Engineer: What surface does this nanobody cover on its target, a Gfa-like protein from Gammaproteobacteria?

Analyst: A patch of helices, strands and loops that mixes acidic side chains with hydrophobic ones. Every structure and outcome here is a computed prediction, with no experiment behind it.

Engineer: The target sequence is: MPTTIKGRCLCGSVEFELEDRFENFYFCYCEQCRKVTGSSHASNAITDKHNLTWLKGDDLVVRFDHPEGSFSKVFCSRCGSGLPHESQNGTDLVVPVGSLDSAPSLSPTAQIFSAEKTKWFNEGISAPEYKGFKTIK

The starting nanobody is: QVQLVESGGGLVQPGGSLRLSCAASGFTFRSYYMNWYRQVPGQGLEWVTSINTFDRTYYADSVKGRFTVSRDNPKSTVSLQMNSLKPEDTGVYYCMAVNPGEYGGEHWGQGTQVTVSS

In silico complex, binder last:
């Protein structure tokens, strides 16, 4: 029996759950993923479109579809946090893994669009680490 | 139905140039990343270049500075200008389209032969 994983937005107004049965888990470095996250990449896990139950606040969920049909984002209207979305082709559920309260059992399966990886990502993972904000390493 | 048709291949001397073209139909062209791959004799399929939906271009180190990819969204075509060709550039060149917002949807052309020999 697959384990149930819960997820939520930052403000807690939206809650959801799904079964831990992902087909793929990608780090995607494409420019669209960087713009939509404001980050070096997106960490998205892929499952079927029916593997989502909204527990709370589904009326606060907003969908953006790029006008040229190339990308979608679903987010909480109160806090902007990314939430699971059905792909535009209607077959997949795309789950931002950072929205999950516990890690999926599947480890990242691939890095995709890696030619678009930014130089500052590689520099960043080599930067000094601190336990908190710049107090002690 | 999705179609990608490559053209412009041929026989050329080392140091010469060729321009490949890929005509696309059956999908919203401007939403797709367009790519060139090549199959080199006796070797596997090799990524050559990509052009994204923001017209940014990316090249394999082996072709950087010699090849230029471009796209014409109104005409639904992607082109590859290949200059300073070398014998190691010989192969079958394939056009490939992928929508970065969809997973598992790579569309491939039939390929066009490029032969660089003296």
């Amino acid at each position: 029996m697959p384990t149930t994983i819960k997820g939520r937005c930052l403000c807690g107004s939206v809650e959801f759950e799904l079964e831990d049965r992902f087909e793929n888990f990608y780090f995607c470095y494409c420019e669209q993923c960087r713009k939509v996250t404001g980050s070096s990449h997106a960490s998205n896990a892929i499952t079927d479109k029916h593997n989502l139950t909204w527990l709370k606040g589904d009326d606060l969920v907003v969908r953006f579809d790029h006008p040229e049909g190339s990308f979608s984002k679903v987010f909480c209207s109160r806090c902007g946090s990314g939430l699971p979305h059905e792909s535009q082709n209607g077959t997949d559920l795309v789950v931002p893994v950072g929205s999950l309260d516990s890690a999926p059992s599947l480890s990242p399966t691939a890095q995709i669009f890696s030619a678009e990886k930014t130089k500052w990502f590689n520099e960043g993972i080599s930067a000094p680490e601190y336990k908190g904000f710049k107090t002690i390493k | 139905q999705v179609q990608l048709v490559e053209s412009g291949g041929g026989l050329v001397q080392p140091g010469g140039s060729l321009r490949l073209s890929c005509a696309a139909s059956g999908f919203t062209f401007r939403s797709y990343y367009m790519n060139w791959y090549r199959q080199v004799p006796g070797q596997g399929l090799e990524w050559v270049t990509s052009i994204n939906t923001f017209d940014r271009t990316y090249y394999a180190d082996s072709v950087k500075g010699r090849f230029t990819v471009s796209r014409d969204n109104p005409k639904s075509t992607v082109s590859l200008q290949m200059n300073s060709l070398k014998p190691e550039d010989t192969g079958v060149y394939y056009c490939m389209a992928v929508n970065p917002g969809e997973y598992g949807g790579e569309h491939w052309g039939q390929g066009t032969q490029v032969t660089v020999s003296s």

Numbering runs sequentially along each chain, with no antibody scheme. Each mutant is compared with the baseline, the best design so far.

The first swap is F29K in the binder's CDR1, where F29 has no steady target contact. Hypothetically, would it bind worse or better?

Analyst: Better, by prediction, so it becomes the baseline. K29 lies against target E68 and G69, and binder R30 and S31 gain backbone hydrogen bonds with E68, though G101 loses its own to target S70. A lysine probably suits this acidic loop and helps CDR1 settle alongside it.

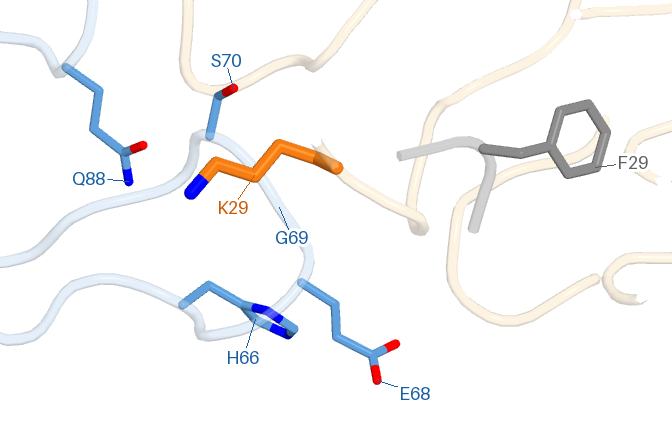
F29K near target E68, G69 and Q88, with the old binder overlaid on the new pose: old side chain gray, new one orange, target residues blue. The close-ups each come from a single predicted structure, whose polar contacts are dashed; the description keeps to bonds found in a majority of the models.

Engineer: Next come T53S and Y58T in CDR2, with G101D and E102I in CDR3. On the target, T53 grazes Q32, Y58 covers A115 and E116, G101 brushes S70 and F71, and E102 hydrogen-bonds to S70. An upgrade?

Analyst: No, a predicted downgrade. D101 gains hydrogen bonds to target S72 and H85, but T58 misses E116, I102 cannot bond to S70, and binder Y103 loses target N44 and V94. The losses may outweigh the gains, though no single swap can be blamed.

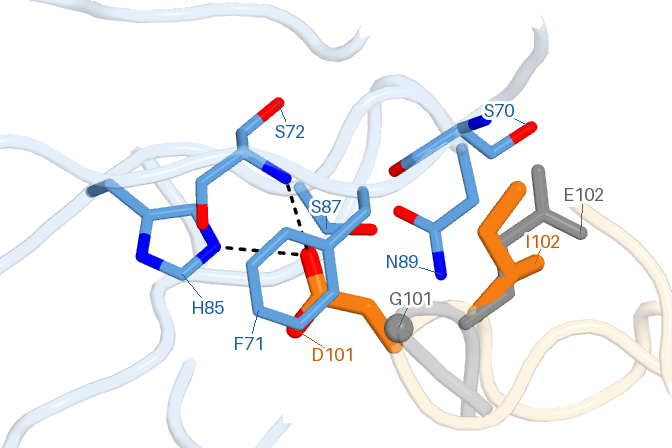
G101D and E102I, with target S70, F71, S72 and H85.

Engineer: Does combining S31N, T53V, T57I and Y58F lose or gain affinity? S31 meets target E68, T53 skims Q32, T57 has no steady partner, and Y58 rests on A115 and E116.

Analyst: It gains predicted affinity, and all these swaps join the baseline. V53 sits firmly against Q32, N31 and F58 keep the old contacts, and I57 still has no partner. Binder K29 and N99 add hydrogen bonds to target Q88 and Q32, respectively. A snugger fit around Q32 may help, but the credit belongs to the group.

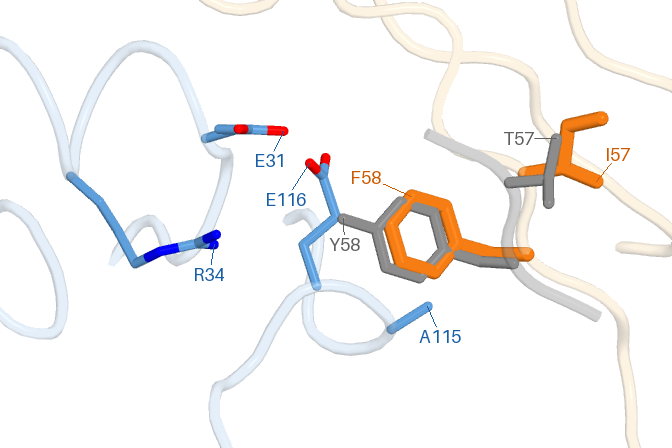
Y58F and T57I, with target E31, R34, A115 and E116.

Engineer: G101 only brushes target Q32, S70 and F71. Would G101Y make binding worse or better?

Analyst: Far worse, in the prediction. Y101 reaches target C33, F71, S72 and H85 and bonds to the S72 backbone, so the contacts do not explain the drop. Perhaps CDR3 needs glycine's small size or backbone freedom.

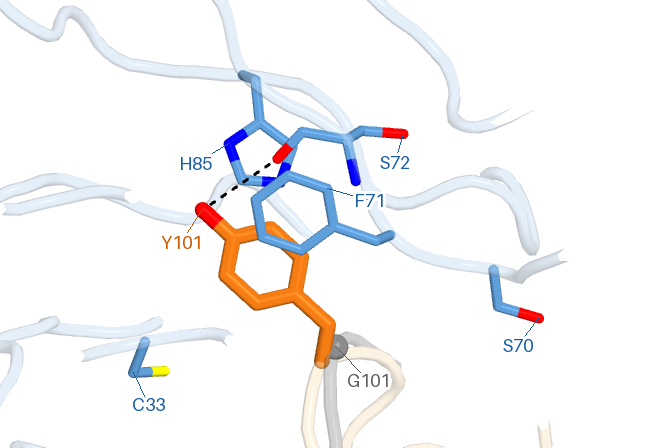
G101Y, with target C33, F71, S72 and H85.

Engineer: Is Y33I in CDR1 with N99F, P100L and G101A an upgrade? Y33 touches target F113 and hydrogen-bonds to E116, N99 bonds to Q32, P100 rests on C30 and F113, and G101 makes only glancing contact.

Analyst: No, a large predicted downgrade. L100 and A101 touch more of the target, but I33 and F99 lack the old hydrogen bonds. Binder K29 also loses target Q88, and R30 its salt bridge to E68. Added hydrophobic contact seems a poor trade for these polar links.

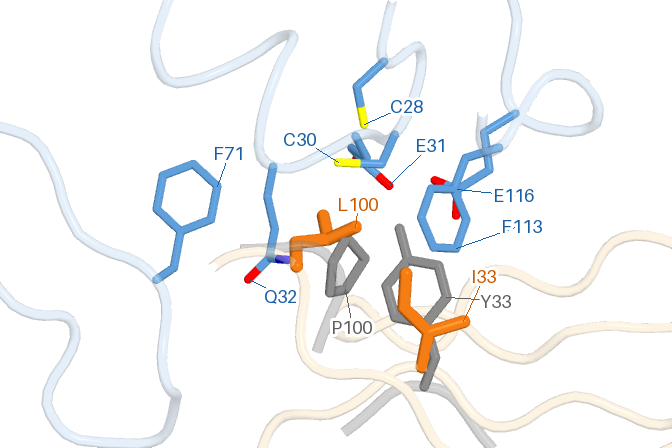
P100L and Y33I, with target C30, Q32, F113 and E116.

Engineer: Does reverting with K29F, N31S, V53T and F58Y lose or gain affinity? K29 holds target E68, G69 and Q88, N31 holds E68, V53 meets Q32, and F58 covers A115 and E116.

Analyst: It loses a great deal of predicted affinity. F29 has no steady contact, S31 shifts to target S70, and CDR1's backbone bonds with E68 vanish. T53 bonds to Q32 while N99 stops doing so, and Y58 keeps the same partners. The weakened hold on the E68 loop is a likely contributor.

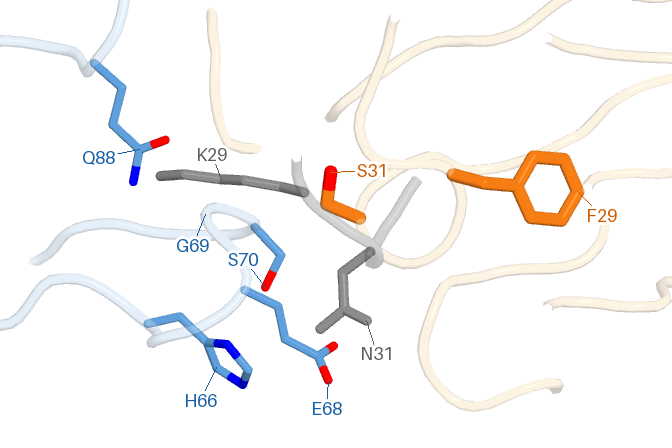
N31S and K29F, with target E68, G69, S70 and Q88.

Engineer: And N31S alone? N31 lies against target E68 and shares a backbone hydrogen bond with it. Worse or better?

Analyst: Predicted to be worse. S31 keeps that bond and adds another to the E68 backbone, but no longer nestles against the residue. Asparagine's greater size may give the closer fit.

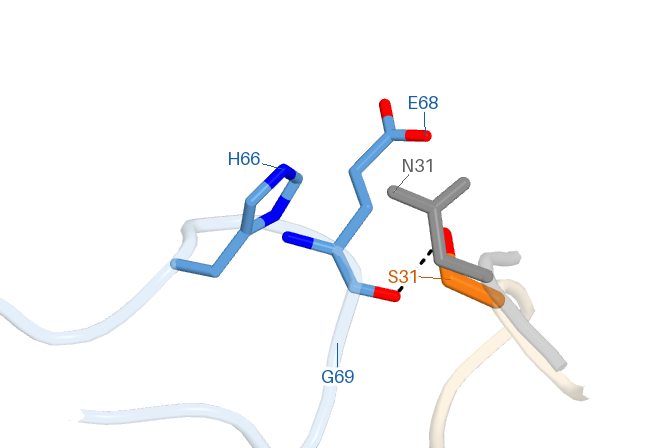
N31S, with target H66, E68 and G69.

Engineer: Is K29F, N31S, F58Y and N99K an upgrade? K29 and N31 grip the target's E68 loop, F58 covers A115 and E116, and N99 bonds to Q32 and touches S70.

Analyst: No, a computed downgrade. K99 gives up Q32 and takes over the bonds to target G69 and Q88 that K29 made. CDR1 still loses its backbone bonds with E68, so a lysine from CDR3 appears to be an incomplete substitute.

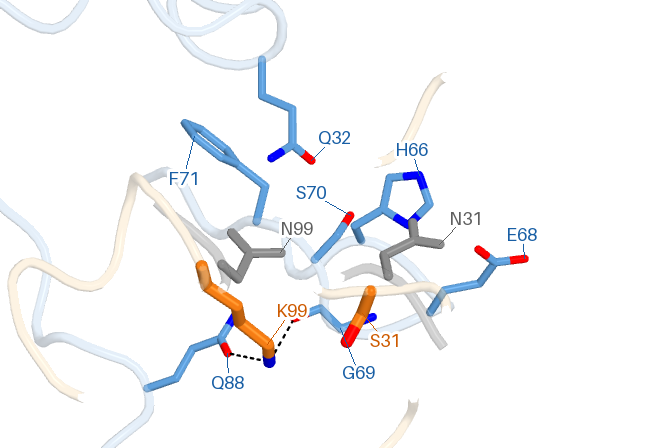
N99K and N31S, with target Q32, E68, G69 and Q88.

Engineer: Do N52R, F54L, V98S and P100E together lose or gain affinity? In CDR2, N52 hydrogen-bonds to target E31 and E116, and F54 spans E31, Q32 and K35. In CDR3, V98 and P100 meet F113, with P100 also on C30.

Analyst: Predicted affinity falls sharply, and the binder has no reliable placement from which to read contacts. Polar side chains facing F113 and a long arginine at 52 are both plausible causes.

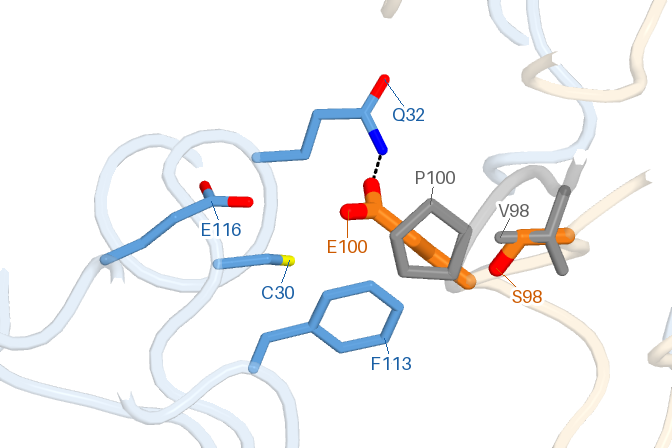
P100E and V98S, with target C30, Q32, F113 and E116.

Engineer: What about N52F alone, where N52 links target E31 and E116? Worse or better?

Analyst: Far worse by prediction, with the binding position again uncertain. Phenylalanine cannot hydrogen-bond to those glutamates and is probably too bulky for the space between them.

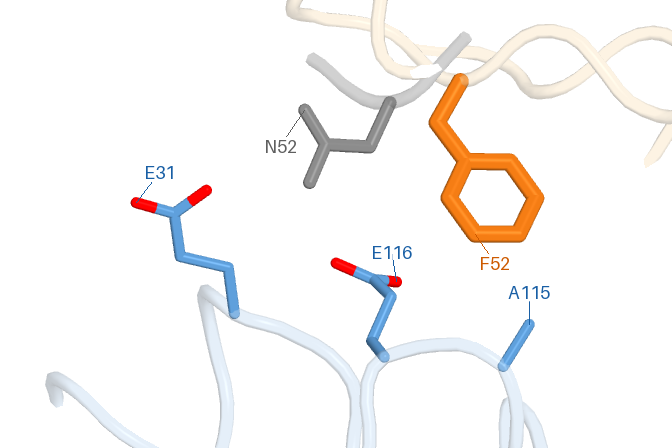
N52F, with target E31, A115 and E116.

Engineer: Is F54L, P100K, G101Q and Y103H an upgrade? F54 spans target E31, Q32 and K35, P100 meets C30 and F113, and G101 is in light contact. Y103 lies across Y26, I46, V94 and I112 and bonds to N44.

Analyst: No, a steep predicted downgrade. L54 loses Q32, K100 keeps proline's partners, and Q101 only skims the surface. H103 touches just I46 and D92, suggesting that a smaller, more polar ring covers this hydrophobic patch poorly, though its share of the loss is unknown.

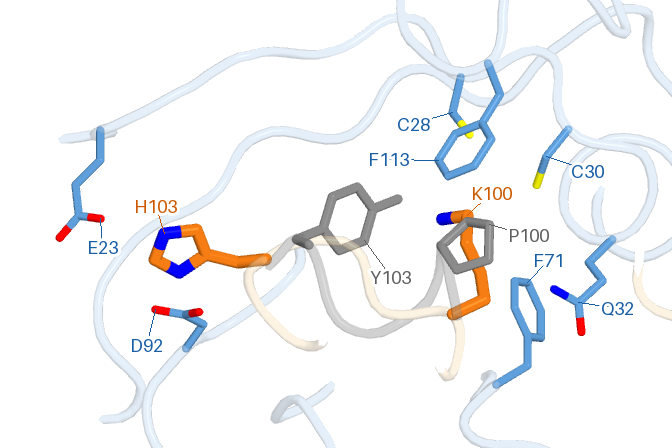
Y103H and P100K, with target C30, D92 and F113.

Engineer: Does N52K, F54R, E102S and Y103H lose or gain affinity? N52 and F54 sit around target E31, E102 touches S70, and Y103 covers the hydrophobic strands.

Analyst: It loses heavily in the prediction, and no dependable binding arrangement emerges. Positive charge near target E31 and E116 is apparently not enough. Every larger side chain tried at 52 comes with an uncertain pose, so fit may matter more, but only phenylalanine is tried alone.

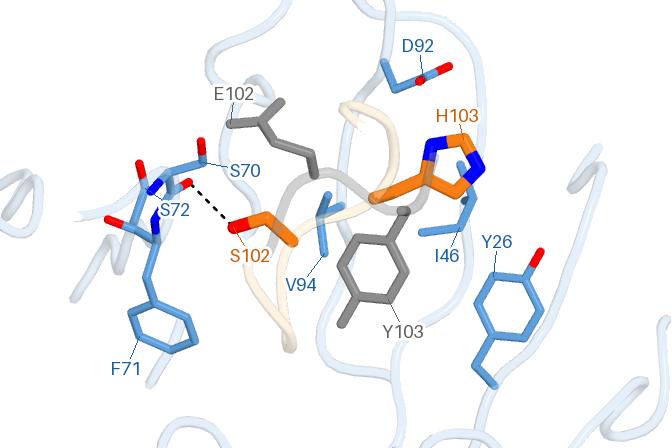
Y103H and E102S, with target Y26, I46, S70 and V94.

Engineer: R30 makes a salt bridge and a backbone hydrogen bond with target E68. Would R30K be worse or better?

Analyst: Neither: predicted binding is about the same, and the baseline stays. K30 keeps the backbone bond without the salt bridge, which suggests that the bridge adds little.

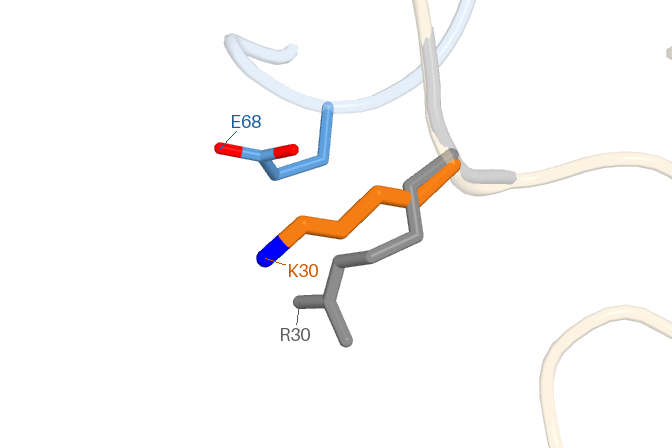
R30K, with target E68.

Engineer: Is N31S, Y33M, V53G and F54Y an upgrade? N31 meets target E68, Y33 holds F113 and E116, V53 touches Q32, and F54 spans E31, Q32 and K35.

Analyst: No, a predicted downgrade. M33 keeps its neighbours but loses the E116 hydrogen bond, G53 has no steady contact, and Y54 bonds to Q32 while leaving K35. These losses may matter, but N31S is unfavorable by itself, so the other swaps are hard to judge.

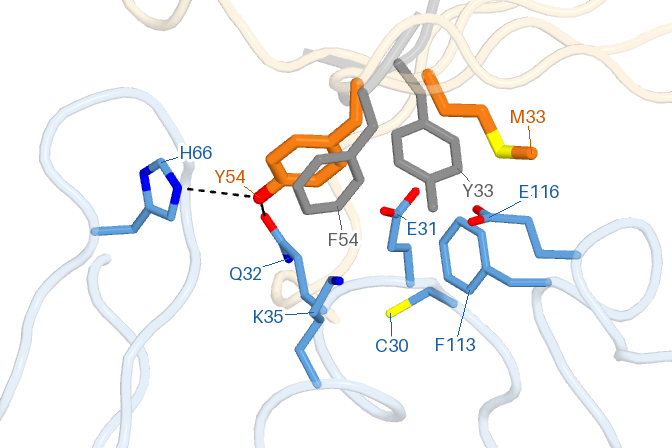
Y33M and F54Y, with target Q32, K35, F113 and E116.

Engineer: Does F54L alone lose or gain affinity, given F54's contact with target E31, Q32 and K35?

Analyst: It loses a lot of predicted affinity. L54 retains E31 and K35 but misses Q32. A broad, flat ring probably covers this stretch of helix better than a branched chain does.

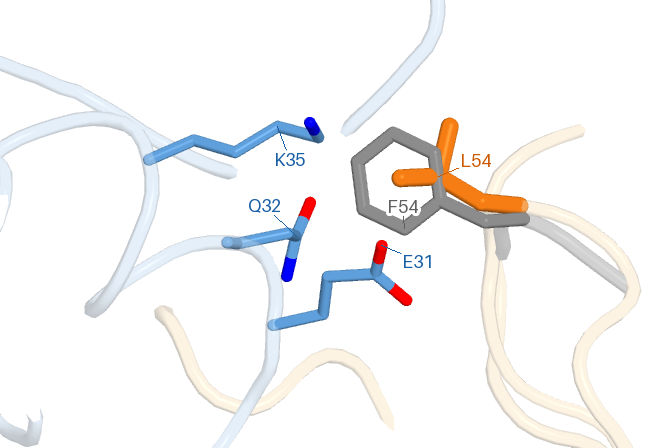
F54L, with target E31, Q32 and K35.

Engineer: Which design is best overall?

Analyst: The one carrying F29K, S31N, T53V, T57I and Y58F. It is predicted to bind far better than the start, with a confidently modelled interface. Its sequence is: QVQLVESGGGLVQPGGSLRLSCAASGFTKRNYYMNWYRQVPGQGLEWVTSINVFDRIFYADSVKGRFTVSRDNPKSTVSLQMNSLKPEDTGVYYCMAVNPGEYGGEHWGQGTQVTVSS

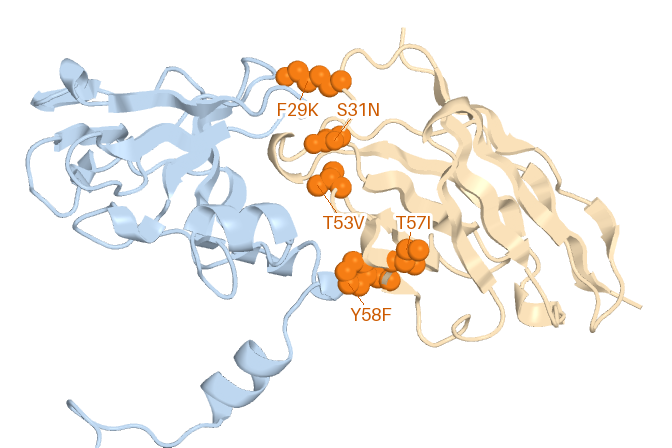
The final complex, target pale blue and binder pale orange, with side chains that differ from the start as orange spheres.

Engineer: So what does this target want from a binder?

Analyst: The predictions favor K29 and N31 along the target's E68 loop, with arginine or lysine at 30. They also favor compact, polar N52 between target E31 and E116, aromatic F54 over E31, Q32 and K35, and glycine at 101. Single swaps support each of these.

Grouped swaps point less firmly to keeping Y33 bonded to target E116, V53 and N99 at Q32, a ring at 58 over A115 and E116, nonpolar V98 and P100 against F113, and Y103 across the hydrophobic strands.

The predictions argue against bulk at 52 or 101, shrinking the side chains at 31 or 54, and trading established hydrogen bonds for extra hydrophobic contact.